Designing a nanobody against Gloeobacter ferredoxin

The target is ferredoxin from Gloeobacter: MDGSQPAGSVQDQMWRCIDLCLSAHHMCLATAMHRIELGGEAADLAQVRLLLDCAELCQTHANLMSRQSEFHVRVSPLCAEACNRAATACEMLKDDPQAQACAKACRLASESCEKMTYAGSALGATA

The starting nanobody, numbered sequentially along its chain: DVQLQASGGGSVQAGGSLRLSCVASQNVSDFVAMGWYRQVPGSQRERVALIAPDGTYLAGSVEGRFTISRDNAKNSIYLQMNNLKPEDSAVYYCRAIDEDDYWGQGTQVTVSS

Predicted complex (target, then binder):
């Protein structure tokens, strides 16, 4: 008897997005520092700034969702965009396991943020 | 298909320790993140800890007392729970996050005064 777990619930979908954003936040911060340590082309200012921006947006979005702030709907699309761009930037470091893990975390966070955007948009649009 | 098997719960007096284990059916390093959640009957599920390749996150209520760790060779994550309090009593669930969400069956932790 395991019916105490609400698989697929709206709350579980929200926690998924929160956790993916927190994972992307940690990965972006670690990867930004990793790129600086590598130096050269990896430490490009625009790439490092993008990762730091993505980390900040991901933490903000997770916080807004955690407290059920109405503002999470407005932040969700920005977080999704930043995660997509960060993922692309990380994928360019093809032989770097750290960057590839960051890219995956960011892609999944972006997908989840998009779902939260559309869910909020649909609710607002049908008003 | 991913399966998670949680174990290590039990009864302990306040101030005691327990270590929870969660064994995955695949390499735990392949997930975007894994974590521990807990639920008291009648309440919403609370996130306790999260572990990702580059870091960990602990809920404020357990920081300094709990530690999450990973053992890739055993396909497992652990939650070391020290200085347990009655308010830590709950069913603890492990979770793996990737393209899909996977949940373990839960393990009961009971802390008596």
């Amino acid at each position: 008897m395991d019916g105490s777990q609400p698989a697929g619930s709206v709350q579980d979908q929200m926690w998924r997005c929160i956790d993916l954003c927190l994972s992307a936040h940690h990965m972006c911060l670690a990867t930004a520092m990793h790129r600086i340590e590598l130096g050269g082309e990896a430490a490009d200012l625009a790439q490092v700034r993008l990762l730091l921006d993505c980390a900040e947006l991901c933490q903000t979005h997770a916080n807004l969702m955690s407290r059920q702030s109405e503002f999470h709907v407005r932040v969700s699309p920005l977080c999704a965009e930043a995660c997509n761009r960060a993922a692309t930037a990380c994928e360019m470091l093809k032989d770097d396991p750290q960057a590839q893990a960051c890219a995956k975390a960011c892609r999944l966070a972006s997908e989840s943020c998009e779902k939260m955007t559309y869910a909020g948009s649909a609710l607002g649009a049908t008003a | 298909d991913v399966q998670l098997q949680a174990s290590g719960g039990g009864s302990v007096q306040a101030g005691g320790s327990l270590r929870l284990s969660c064994v995955a059916s695949q390499n735990v390093s392949d997930f975007v993140a894994m974590g521990w959640y807990r639920q008291v009957p009648g309440s919403q599920r609370e996130r306790v800890a999260l572990i990702a390749p580059d870091g960990t996150y602990l809920a404020g209520s357990v920081e300094g007392r709990f530690t999450i760790s990973r053992d890739n060779a055993k396909n497992s994550i652990y939650l070391q729970m020290n200085n347990l309090k009655p308010e830590d009593s709950a069913v603890y669930y492990c979770r793996a996050i990737d393209e899909d969400d996977y949940w373990g069956q839960g393990t009961q932790v009971t802390v008596s005064s």

All structures and binding effects here are computed estimates that only experiments could confirm.

Problem: Is the binder predicted to bind the target better with P53D in CDR2?

Solution: No, worse. The proline rests against target M27, whereas the aspartate variant finds no reliable binding position. A charge probably suits the methionine poorly, and the loop may miss proline's rigidity. The starting design remains the incumbent, the best so far.

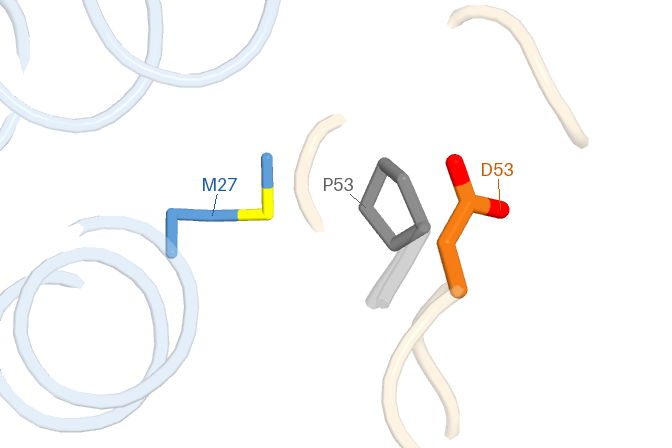
P53D beside target M27, with the old side chain gray, the new one orange and target residues blue. Throughout, dashed lines are the polar contacts of just the one model drawn; the text follows the consensus of the predictions, so the two can differ.

Problem: Hypothetically, would D54T in CDR2 make binding worse or better?

Solution: Better, by prediction. Aspartate only grazes target M27, A30 and Q98, while threonine settles against M27 and A30. Its methyl group and lack of charge plausibly suit these nonpolar neighbours. D54T is kept.

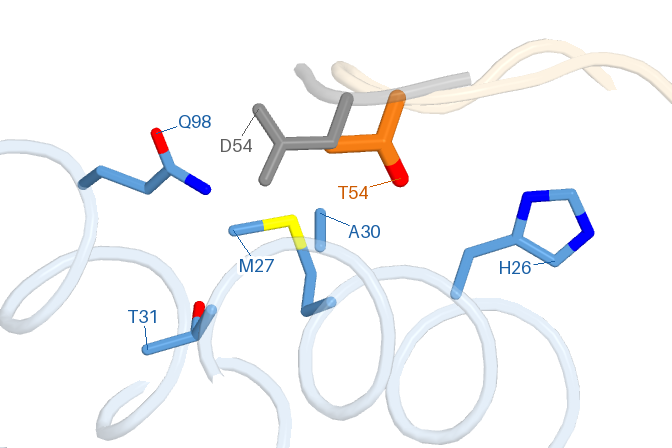
D54T with target H26, M27, A30, T31 and Q98.

Problem: Is the interaction likely to be reinforced by A52V in CDR2?

Solution: Yes, the predicted gain is large. Alanine hardly reaches target S23, but valine fits against both S23 and H26, apparently filling spare room beside the helix. A52V joins the incumbent.

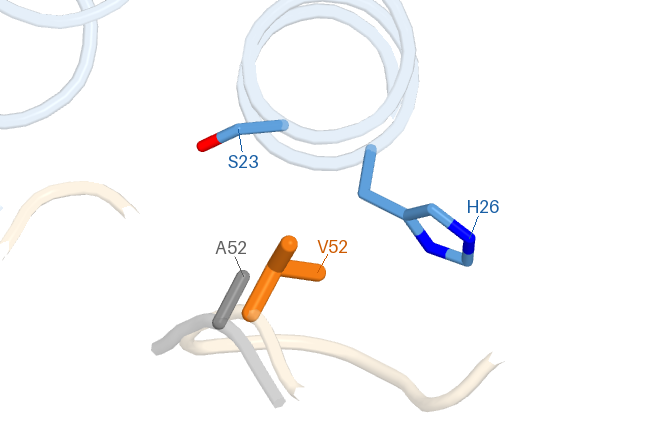
A52V with target S23 and H26.

Problem: Is the L50K variant, altered in CDR2, expected to be a poorer binder than the incumbent?

Solution: Yes, far poorer. Leucine lies against target D19 and L22, and with lysine no convincing complex forms. Although D19 offers an opposite charge, burying lysine here probably costs more than it returns. Leucine stays.

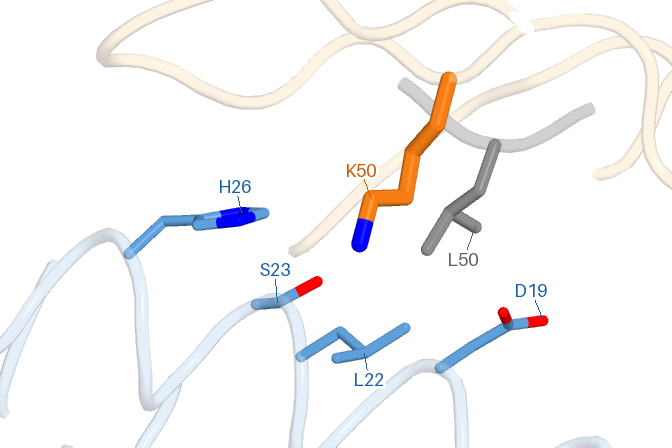
L50K with target D19, L22, S23 and H26.

Problem: Does predicted binding improve with V32I in CDR1?

Solution: No, it worsens. Both residues nestle among target L20, K104, A105 and L108 and make a backbone hydrogen bond to S23. These unchanged contacts do not explain the loss, though the extra carbon may crowd the site. Valine stays.

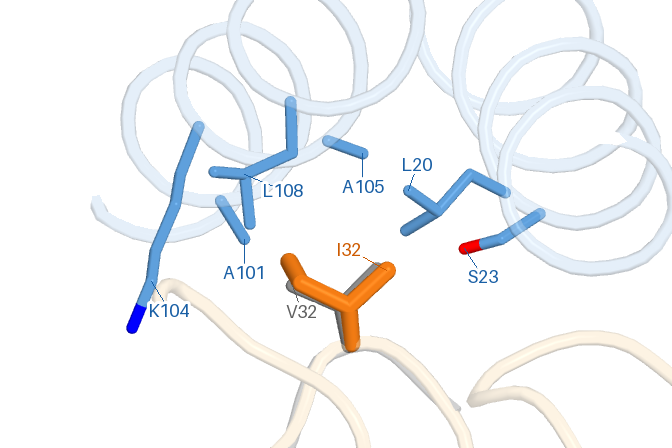
V32I with target L20, S23, A101, K104, A105 and L108.

Problem: Would Y57G in CDR2 make modelled binding worse or better?

Solution: Neither. Removing the ring gives up its contacts with target L22 and H26, and binder Y37 and R47 leave target W15. New contacts may compensate: binder R45, T54 and L58 meet target W15, Q98 and H26, respectively. The incumbent keeps tyrosine.

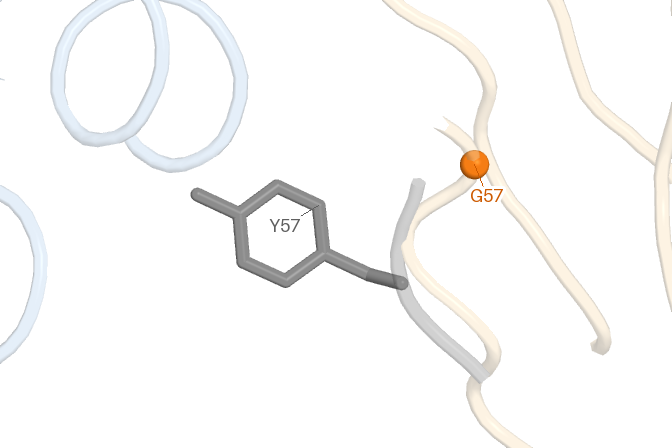
Y57G, with the old binder laid onto the new pose.

Problem: Is V52M likely to reinforce the interaction?

Solution: No, it is predicted to undermine it. Methionine still touches target S23 and H26, and binder R47 gains target I18 and L22. However, binder V32 loses its hydrogen bond to target S23 and its contact with L108, while binder Y37 leaves target W15. The longer side chain seems to unsettle the surrounding fit, and valine stays.

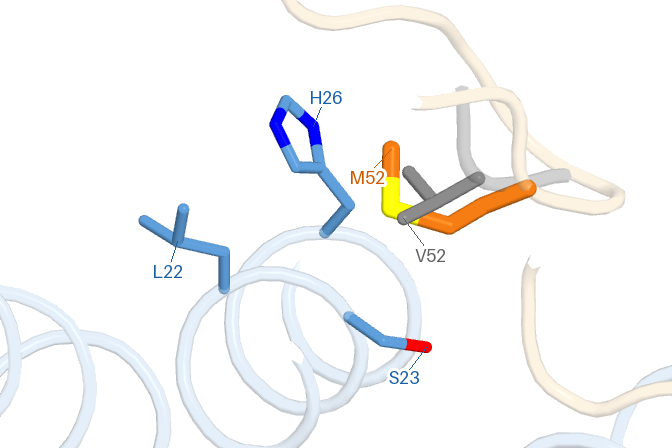
V52M with target L22, S23 and H26.

Problem: Is the Y57F variant a poorer binder than the incumbent?

Solution: No, it is computed to be equivalent. Phenylalanine also covers target L22 and H26, suggesting that the hydroxyl adds little in this design. Binder T54 gains target Q98 as binder L50 loses target L22. The replacement is not kept.

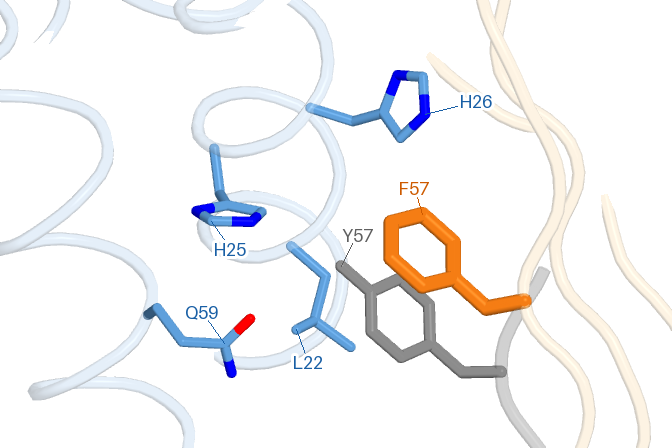
Y57F with target L22, H25, H26 and Q59.

Problem: Is the binder expected to bind better with D30W in CDR1?

Solution: No, about the same. Aspartate and tryptophan each merely brush target K104, so the large ring apparently finds little to hold. Elsewhere, binder T54 reaches target Q98 and binder Q44 parts from target Q11. The incumbent stands.

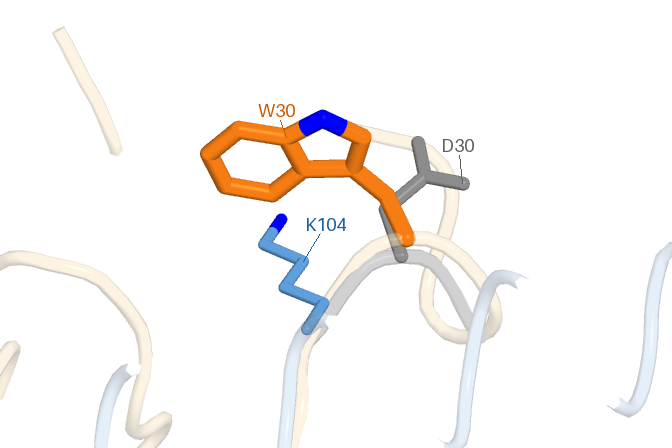
D30W with target K104.

Problem: Hypothetically, would G55A in CDR2 weaken binding or strengthen it?

Solution: Strengthen it, by prediction. Glycine scarcely meets target H26, whereas alanine sits against it. The added methyl probably supplies a small packing surface and may steady the loop. G55A is carried forward.

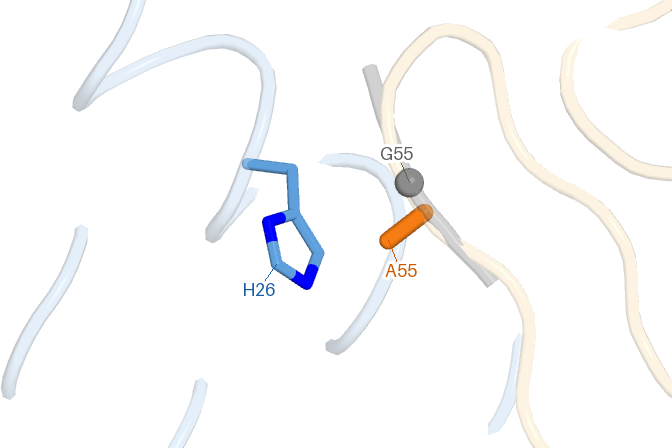
G55A with target H26.

Problem: With binder A55 in place, is Y57G likely to reinforce the interaction?

Solution: No, predicted binding is greatly undermined. The tyrosine now hydrogen-bonds to target H26 besides lying against L22 and H26, and glycine holds no lasting contact. The binder shifts, losing the contacts of its V32, Y37 and R45 with target L20, W15 and D12, respectively. Binder Q44 gains target W15, and binder R95 and E99 form salt bridges to target D19 and K104, but these evidently fall short. A replacement tolerated in one design can thus be costly in another. Tyrosine stays.

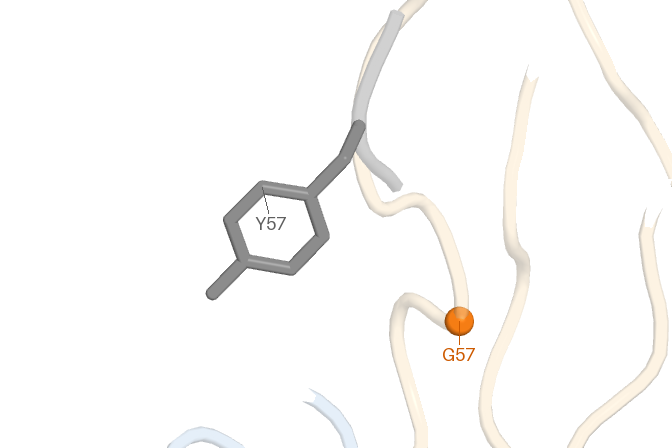
Y57G in the A55 design, with the old binder laid onto the new pose.

Problem: Is the V52A variant predicted to be a poorer binder than the incumbent?

Solution: Yes, much poorer. Alanine loses target H26 and only skims S23, and neighbouring binder P53 comes away from target M27. This supports the idea that valine fills a space and helps seat the loop. It is retained.

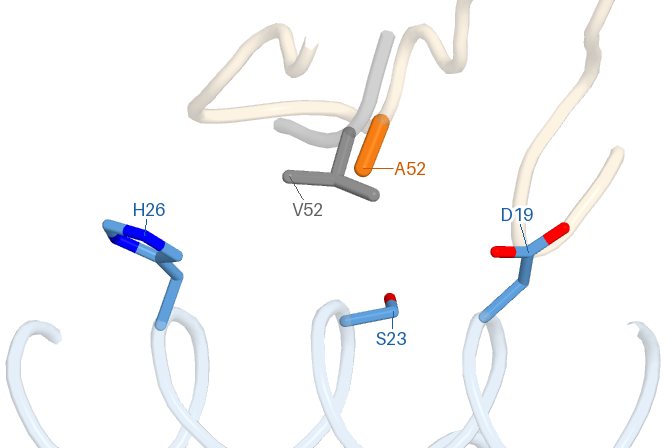
V52A with target D19, S23 and H26.

Problem: Does modelled binding improve with D30G?

Solution: No, it is about the same. The incumbent's aspartate has a backbone hydrogen bond to target K104, which glycine only grazes. That bond appears to contribute little, and the incumbent is unchanged.

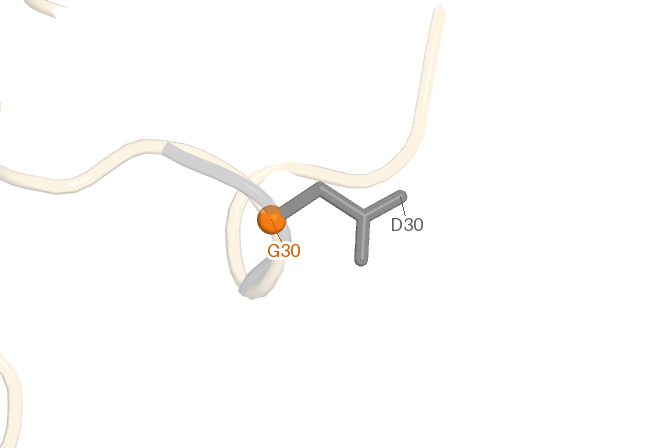
A close-up of D30G.

Problem: Would D101W in CDR3 make predicted binding worse or better?

Solution: Worse. Tryptophan spreads over target D12, Q13 and R16 and makes a backbone hydrogen bond to Q5, while binder D100 gains one to target R16. Yet the salt bridges from binder D101 to target R16 and from binder D98 to target K104 disappear. Those charge pairs seem worth more than the added surface. Aspartate stays.

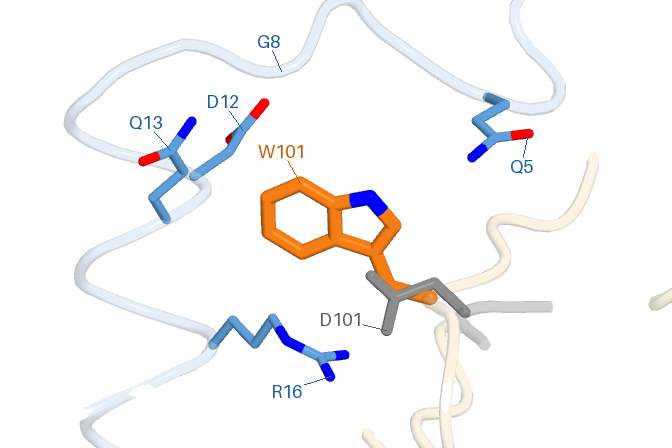
D101W with target Q5, G8, D12, Q13 and R16.

Problem: Is the interaction likely to be reinforced by V52K?

Solution: No, it is expected to be severely undermined. Valine sits against target S23 and H26, but the lysine variant cannot be placed with confidence. A long, charged side chain probably fits badly in this compact site. Valine remains.

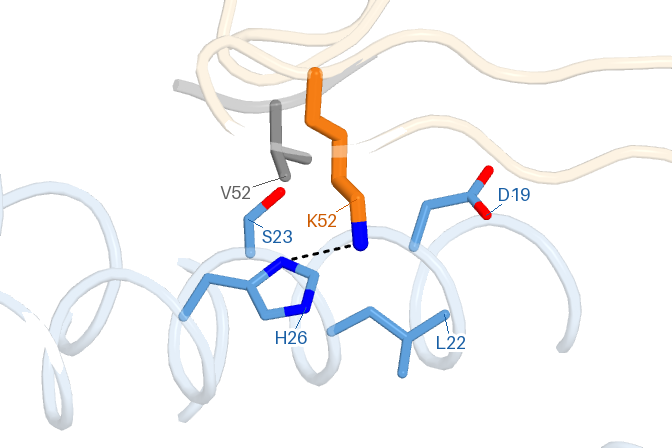
V52K with target D19, L22, S23 and H26.

Problem: Is the D98E variant, altered in CDR3, a poorer binder than the incumbent?

Solution: No, it is predicted to be equivalent. Glutamate preserves the backbone hydrogen bond to target R16 and the salt bridge to K104, suggesting that either length of acid serves. The incumbent keeps aspartate.

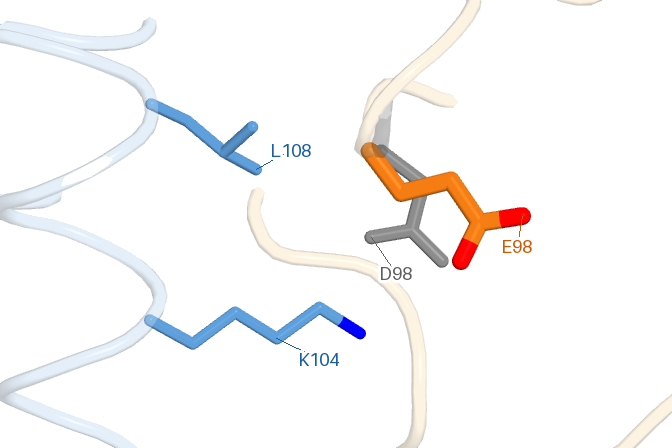
D98E with target K104 and L108.

Problem: Is the binder computed to bind better with D30E?

Solution: No, about the same. Glutamate keeps the charge but trades the backbone hydrogen bond to target K104 for a glancing touch. As with tryptophan and glycine, the side chain seems to matter little. D30E is not adopted.

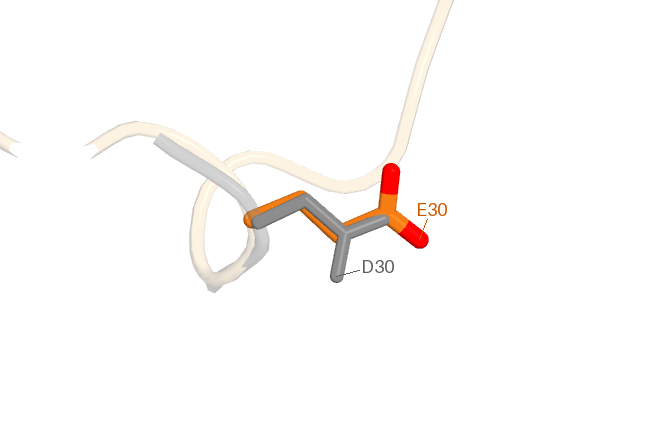
A close-up of D30E.

The best design overall carries A52V, D54T and G55A, has a confidently modelled interface, and is predicted to bind far better than the start: DVQLQASGGGSVQAGGSLRLSCVASQNVSDFVAMGWYRQVPGSQRERVALIVPTATYLAGSVEGRFTISRDNAKNSIYLQMNNLKPEDSAVYYCRAIDEDDYWGQGTQVTVSS

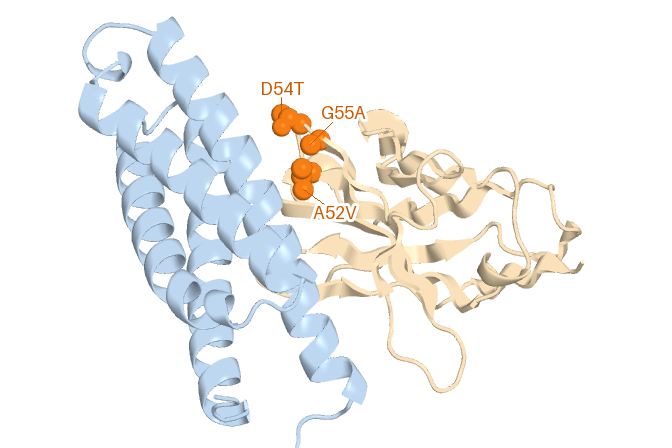
The final complex, with the target pale blue, the binder pale orange and the side chains changed by A52V, D54T and G55A as orange spheres.

Against this helical site, the predictions favor compact, uncharged CDR2 side chains facing target S23, H26 and M27. Valine at binder position 52 gives the largest gain, with alanine apparently too small and methionine too long. Alanine at 55 and threonine at 54 also help, although threonine is not among the final design's main contacts. Binder L50, P53 and the ring of Y57 are best retained, as is V32 between target L20 and L108.

Around this patch, the predictions favor complementary charges: binder D101 with target R16, either acid at binder 98 with target K104, and binder R45 and R47 with target D12 and D19. Binder Y37, R95 and I97 also contact this stretch of helix, though they, like R45 and R47, are never replaced. Binder position 30 tolerates every replacement tried, without benefit. The changes to avoid are lysine at binder 50 or 52, aspartate at 53, extra bulk at 32, tryptophan at 101, and removal of the ring at 57 once A55 is present.